# Minibinder substitutions against a glucose-subfamily PTS IIA component

The target was the IIA component of a glucose-subfamily PTS system from Thermoanaerobacteraceae.

Target sequence: MFNIFKKKTDKLLIKAPVDGDVVEIVDVPDEVFAQKLIGDGVAVIPEADIFVSPVDGIVTAVFPTKHAIGIRTKEGIEVMIHVGIDTVKLNGEGFVTFVTEGDKVKVGDKLLKIERTLIKSKAKSLVSPIVVTNMDRIKEFKKMTGKATAGQTVVIEAVI

Starting minibinder: MTEEEVMKLKLKILRKNIKILKKNAKKGVIYMLVKMTDALMSIKPEDYDSPEEAAEEIKKTDKKLQKLLKKFLKKQKQ

Folding the sequences together gives this model.
Amino acid sequence: MFNIFKKKTDKLLIKAPVDGDVVEIVDVPDEVFAQKLIGDGVAVIPEADIFVSPVDGIVTAVFPTKHAIGIRTKEGIEVMIHVGIDTVKLNGEGFVTFVTEGDKVKVGDKLLKIERTLIKSKAKSLVSPIVVTNMDRIKEFKKMTGKATAGQTVVIEAVI
Amino acid sequence: MTEEEVMKLKLKILRKNIKILKKNAKKGVIYMLVKMTDALMSIKPEDYDSPEEAAEEIKKTDKKLQKLLKKFLKKQKQ
Repeated sequence: MFNIFKKKTDKLLIKAPVDGDVVEIVDVPDEVFAQKLIGDGVAVIPEADIFVSPVDGIVTAVFPTKHAIGIRTKEGIEVMIHVGIDTVKLNGEGFVTFVTEGDKVKVGDKLLKIERTLIKSKAKSLVSPIVVTNMDRIKEFKKMTGKATAGQTVVIEAVI
Repeated sequence: MTEEEVMKLKLKILRKNIKILKKNAKKGVIYMLVKMTDALMSIKPEDYDSPEEAAEEIKKTDKKLQKLLKKFLKKQKQ
């Protein structure tokens, strides 16, 4: 280890979980996300069907309805991906998961596949929040919007 | 009572319960966050004869969530 420097600034990079357009969390059509009650983050309007892990970590939650996944990083940061808005009511229709609780994942590993046309026809929105739920662990939090590529584009830069 | 006031009630209840959860739980936090949120946000005023009836369902749901949250937090001490 070298870099003395590696000064202790621990940076966590959170990547886009899906190809699409990243928008601000306050613009999500759901007041719980828009008012950041669950946590702070961004959202992605998906342009593809495969969602991948935005971080290295352990899967801590996969919902029975398959619309939300939680991942905890080694630093203890909890990241939630919520696919679409009002998608719990589809009861898993249009979702296929590739992971289960306890799985170790790396950035870019497949988490779930969605059927966008079906979900778009039945849900309020495809806009999919990505939030850090334990913001008290975060010292600095930088969010990036615009076009994103799954597993590559940094959408959140967090100093712990 | 307005639909806006119904939404404010949901958010007030959620904010309170989320604060309790995050302060007291070490495991399963994301699962409970989504479970509580989905339960309350699924109550749509347009599905009821009046905003007052939606608010009553919200209050009943909060009572159920309080019991669930207490049971969940008891397990955290194990």

All structures and binding effects described here were predicted by computation, and none was measured.

## L11I

Binder L11, in helix 1, lay against target E31 and V32. With isoleucine in its place, predicted affinity was essentially unchanged, and the parent sequence was kept. I11 touched target L37 instead, so a side chain of the same size seemed able to trade one set of neighbors for another.

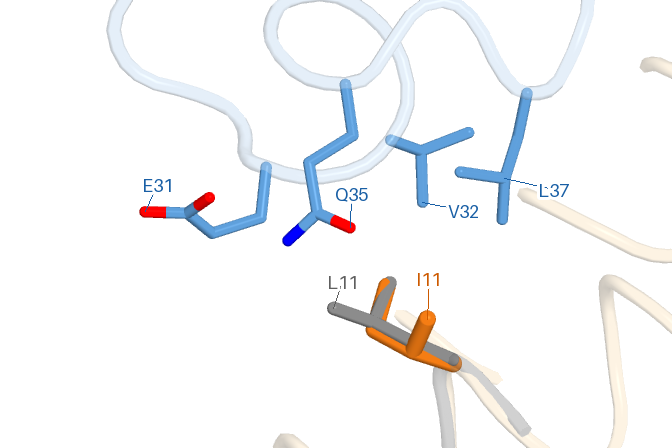
L11I near target E31, V32, Q35 and L37, with the old side chain in gray, the new one in orange and target residues in blue. The close-ups each come from a single predicted structure, whose polar contacts are dashed; the text goes by what most predictions agree on, which may be fewer bonds.

## L33G

This substitution removed the side chain of binder L33, which rested on target T133 from helix 2. The modelled interaction got weaker, and the mutant was dropped. G33 made no lasting contact, and binder V34 lost target A68. Glycine probably cost both nonpolar packing and helix stability.

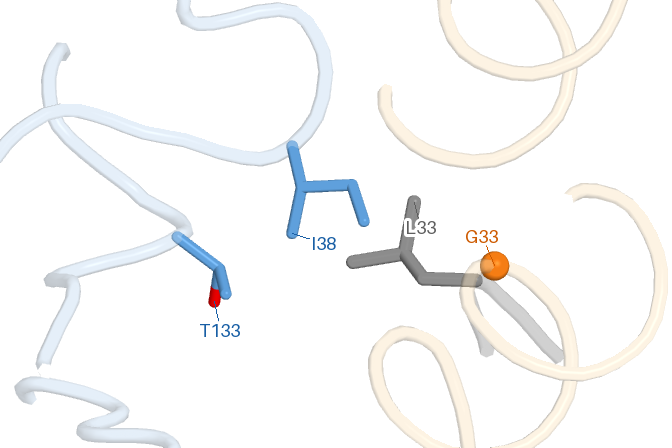
L33G with target I38 and T133.

## K26P

Binder K26, a loop residue that only grazed target R72, became proline. Predicted affinity fell, so lysine stayed. P26 had no persistent target contact, although binder G28 gained a backbone hydrogen bond to target E78. The contacts did not explain the loss; proline may have constrained the loop unfavorably.

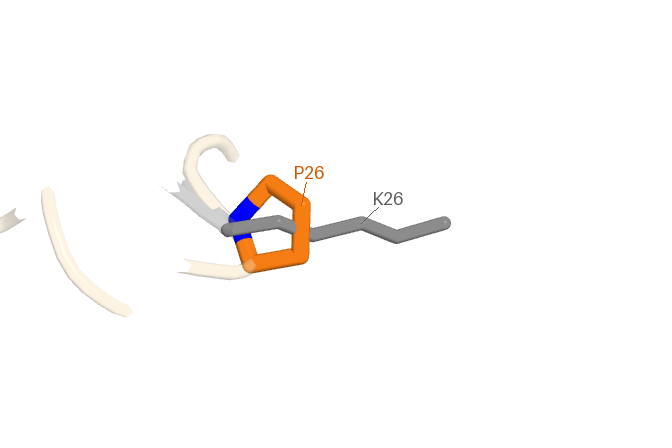
K26P, with no target residue close enough to be drawn.

## L33E

Glutamate replaced binder L33, the leucine against target T133. The substitution was predicted to destabilize the complex and was not retained. E33 leaned on target I38 instead, while binder I18 lost its packing on target L37. A carboxylate was probably a poor match for this greasy patch.

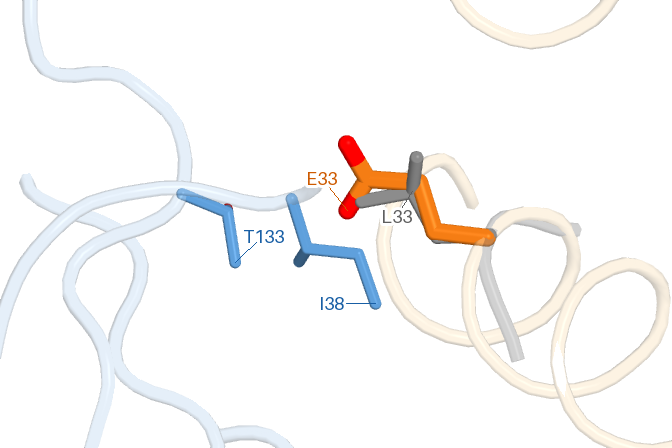
L33E beside target I38 and T133.

## I30D

Binder I30, in helix 2, packed against target G70, E78, M80 and T133. Changing it to aspartate produced a large predicted loss, and the mutant was discarded.

D30 still touched target M80 and T133 and formed a hydrogen bond to the latter, but its negative charge sat close to that of target E78. Binder K22 lost its hydrogen bond to the target I38 backbone, and binder V34 lost target A68. Charge repulsion and reduced hydrophobic packing likely outweighed the new contacts, including those of binder L14 with target V32 and binder L33 with target I38.

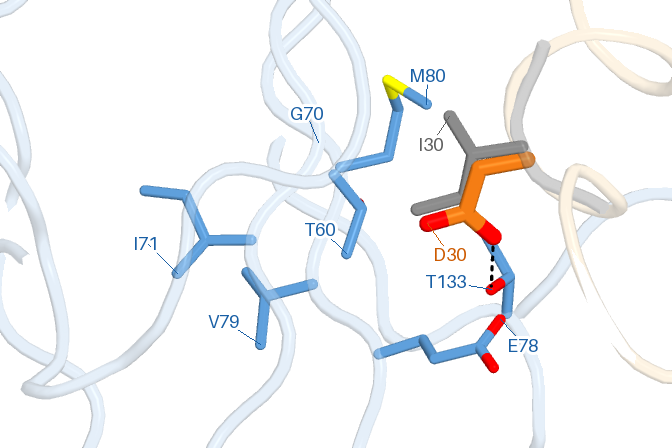
I30D among target T60, G70, I71, E78, V79, M80 and T133.

## L11F

Phenylalanine was tried in place of binder L11, which contacted target E31 and V32. Predicted affinity decreased, and leucine was kept. F11 preserved both contacts and added target Q35 and L37, so broader contact did not mean a better fit. The rigid ring may have been too bulky for the site.

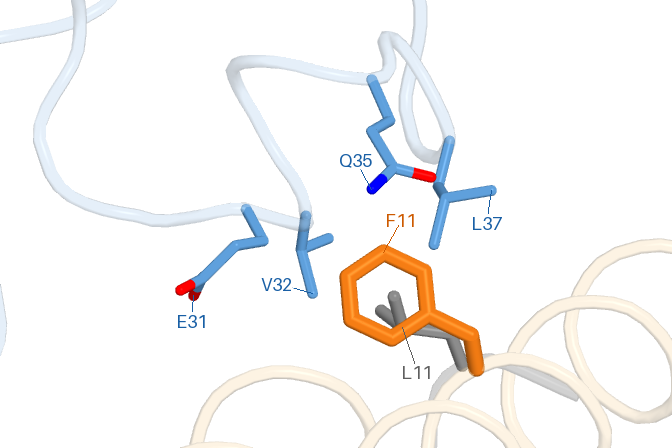
L11F with target E31, V32, Q35 and L37.

## L33T

Binder L33, in contact with target T133, was shortened to threonine. The result was a predicted loss, leaving the parent sequence in place. T33 touched target I38 rather than T133. Taken with the glycine and glutamate mutants, this suggested a need for a sizeable nonpolar side chain that favors a helix.

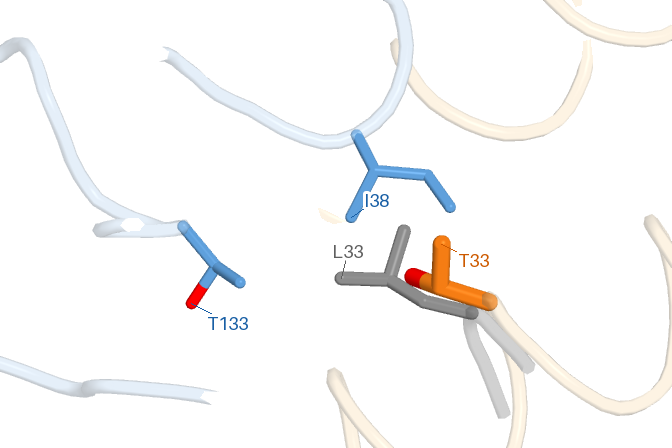
L33T next to target I38 and T133.

## I18V

In helix 1, binder I18 sat against target L37. Trimming it to valine left the modelled interaction about as strong as before, and the substitution was not adopted. V18 only brushed target L37 and I38, but binder L14 picked up target V32 and L37, and binder L33 reached target I38. These contacts may have made up for the missing methyl group.

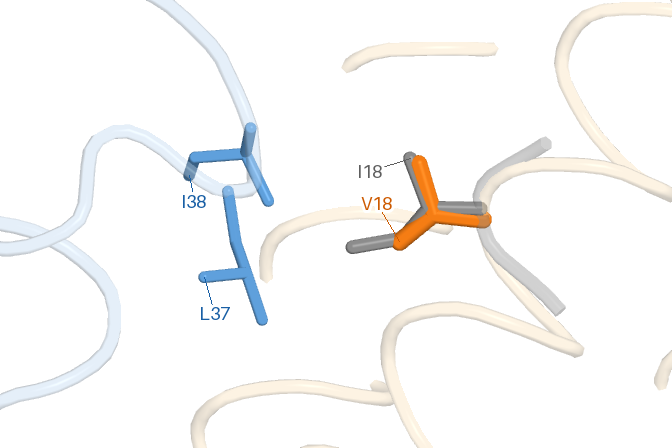
I18V near target L37 and I38.

## T37M

Binder T37, in helix 2, touched only target V32 and was replaced by methionine. Predicted affinity rose, and this mutant became the parent sequence.

M37 kept target V32 and extended to F33, I38 and H82. Binder L14 also gained target V32 and L37, and binder L33 gained target I38. The longer side chain appeared to fill a largely hydrophobic recess that threonine had left open.

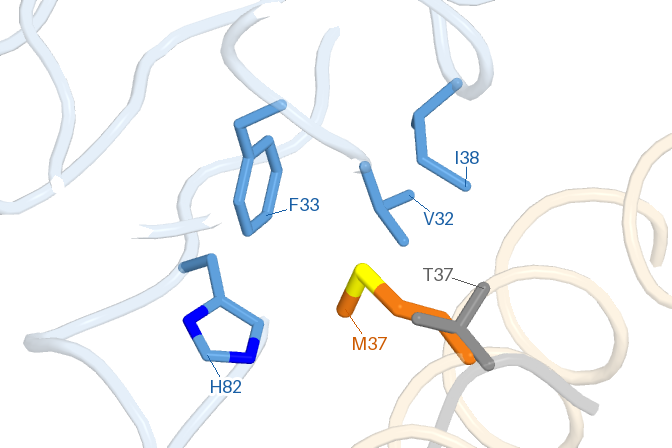
T37M with target V32, F33, I38 and H82.

## S42W

Tryptophan replaced binder S42, a helix 2 residue in marginal contact with target K89. The modelled interaction weakened, so serine remained. W42 did pack against target K89, and the contacts offered no clear reason for the loss. A flexible lysine may have given such a large ring little shelter.

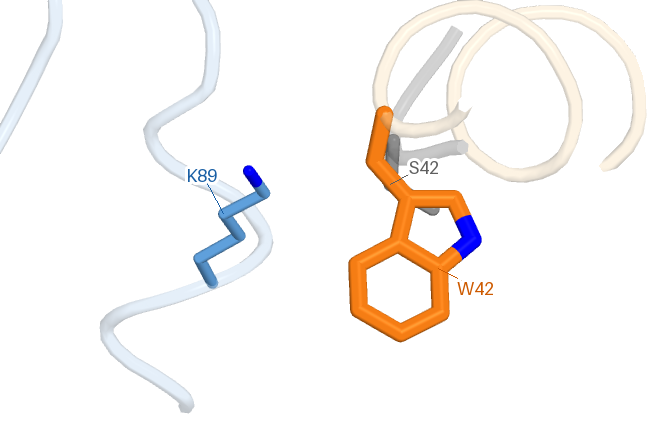
S42W beside target K89.

## R15L+K26H

Binder R15, in helix 1, hydrogen-bonded to target Q35 and lay against target L37, while binder K26 had no stable contact in this parent sequence. Together, R15L+K26H was predicted to destabilize the complex, and neither substitution was kept.

L15 lost the hydrogen bond and scarcely reached target L37, whereas H26 made a backbone hydrogen bond to target R72. Losing the arginine contacts was a plausible cause, but the two effects could not be separated.

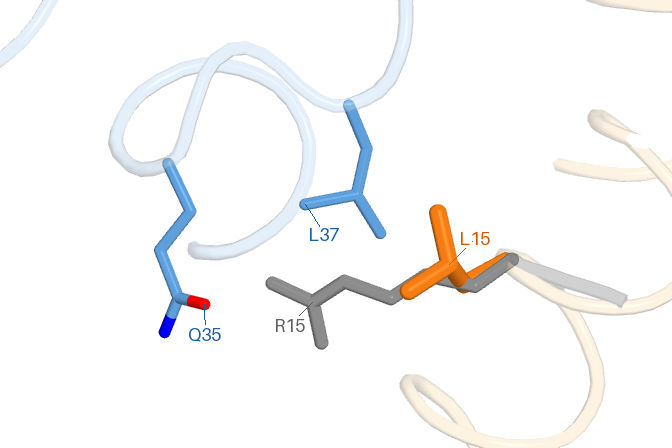
R15L with target Q35 and L37.

## D38A

In the parent sequence, binder D38 of helix 2 hydrogen-bonded to target H67 and H82 and touched target V88. With alanine there, predicted affinity increased, and the substitution was carried forward alongside T37M.

A38 retained only the contact with target V88. Binder I30 gained target A61 and binder Y31 gained target P64, while binder V34 lost target M80 and binder M37 lost target H82. The hydrogen bonds may not have repaid the cost of stripping water from a carboxylate, and alanine probably suited the helix better too.

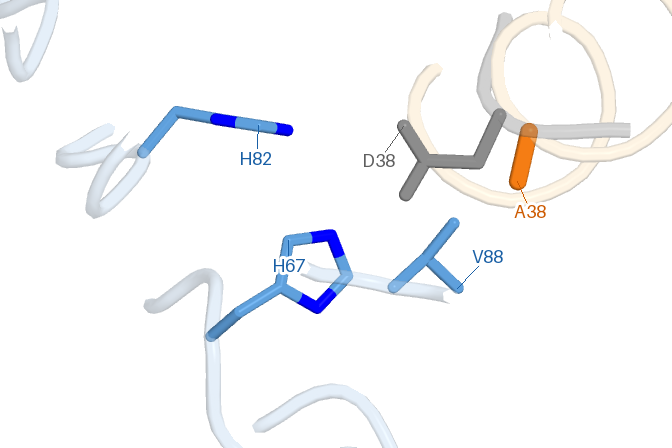
D38A near target H67, H82 and V88.

## L11S

Binder L11, still packed on target E31 and V32, was changed to serine. Predicted affinity fell sharply, and the mutant was set aside. S11 gave up both contacts and hydrogen-bonded to target Q35, while binder M41 gained target D30. Given the isoleucine and phenylalanine results, the site seemed to need medium-sized aliphatic bulk, which a hydrogen bond could not replace.

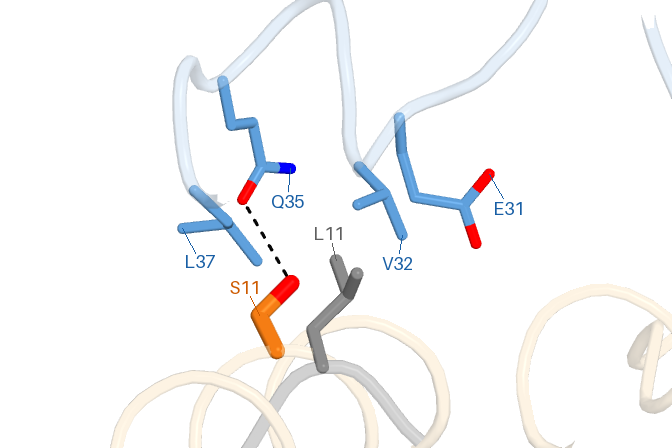
L11S with target E31, V32, Q35 and L37.

## Y31V+K35Y

Both substitutions fell in helix 2, where binder Y31 touched target F63 and P64 and binder K35 also touched target F63. The double mutant gave a predicted gain and became the parent sequence.

V31 packed against target A61 and F63, and Y35 against target F63. Moving the aromatic ring one helical turn along, with a compact valine in its old place, may have fitted the surface around that phenylalanine better. Neither substitution was tried alone, so the credit belonged to the pair.

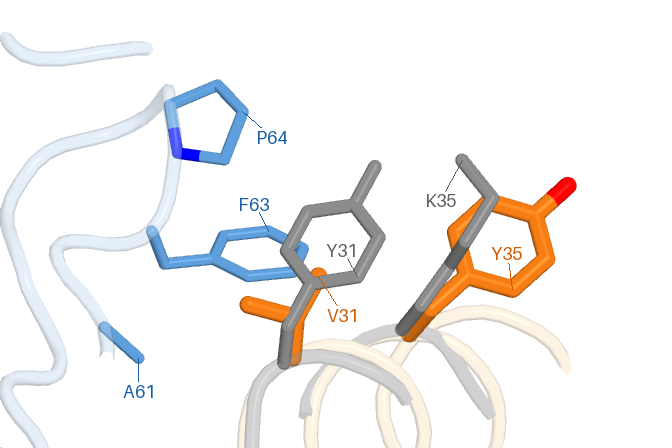
Y31V+K35Y with target A61, F63 and P64.

## L33M

Methionine replaced binder L33, which by then touched both target I38 and T133. Predicted affinity held roughly steady, and leucine was retained. M33 kept both contacts. Its tolerance, unlike that of glycine, glutamate or threonine in an earlier parent sequence, supported a preference for a long nonpolar side chain.

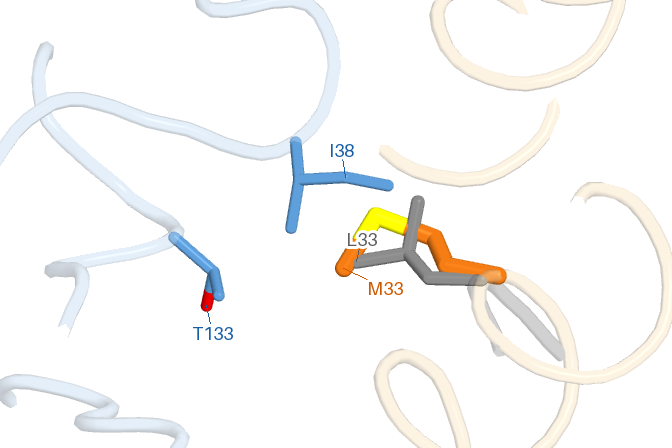
L33M beside target I38 and T133.

## M37H

Binder M37, which contacted target V32, F33, I38 and H82 in the model of this parent sequence, was changed to histidine. The modelled interaction got stronger, and the substitution was kept.

H37 still packed on target V32, F33 and I38, and it both touched and hydrogen-bonded to target D30. Its contact with target H82 was gone, and binder L33 lost target I38. Histidine probably filled the recess much as methionine had, while also supplying a polar partner for the aspartate.

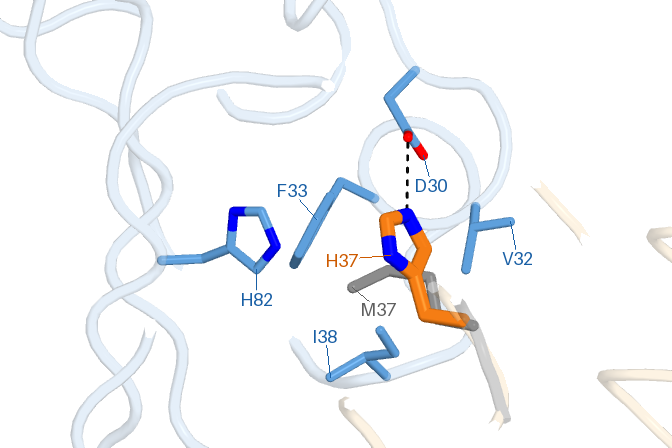
M37H among target D30, V32, F33, I38 and H82.

## The resulting design

The best design carried Y31V+K35Y+T37H+D38A relative to the start, all in helix 2. Its predicted affinity was far higher than that of the starting minibinder, and its interface was modelled with confidence.

Final sequence: MTEEEVMKLKLKILRKNIKILKKNAKKGVIVMLVYMHAALMSIKPEDYDSPEEAAEEIKKTDKKLQKLLKKFLKKQKQ

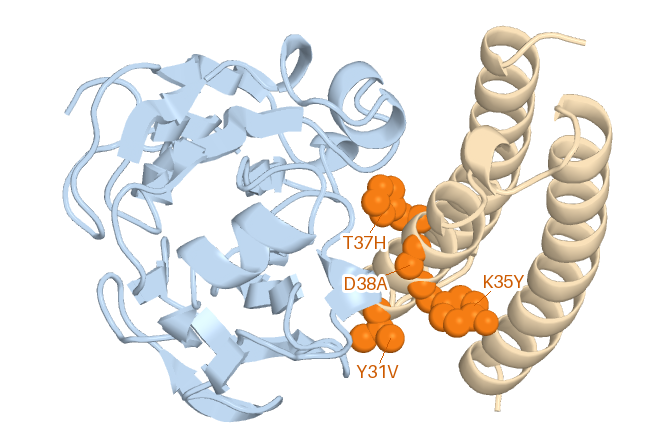
The whole final complex, with the target in pale blue, the binder in pale orange and side chains that differ from the start as orange spheres.

## What the predictions favored

The predictions favored a mostly nonpolar face formed by two helices. On helix 1, binder M7, L11, L14 and I18 covered target E31, V32 and L37. Position 11 preferred leucine or isoleucine, and position 18 tolerated valine. Binder R15 hydrogen-bonded to target Q35, and binder K22 to the target backbone at I38 and T133, although neither was tested alone.

On helix 2, hydrophobic I30 suited the patch at target A61, G70, M80 and T133, and position 33 preferred leucine or methionine near target T133. Binder V31 and Y35, favored as a pair, joined V34 around target F63. Position 37 did best with histidine, which could pack against target V32, F33 and I38 while bonding to target D30. At position 38, a small alanine against target V88 was preferred to aspartate. Binder M41 on target V32 and the salt bridge from binder K44 to target D86 persisted but were never varied.

The predictions argued most strongly against an acid at binder position 30, near target E78, and a small polar residue at 11. They also disfavored short or charged residues at 33, proline at 26, phenylalanine at 11 and tryptophan at 42. Extra contacts and hydrogen bonds appeared useful only when the side chain also matched the size and polarity of its site.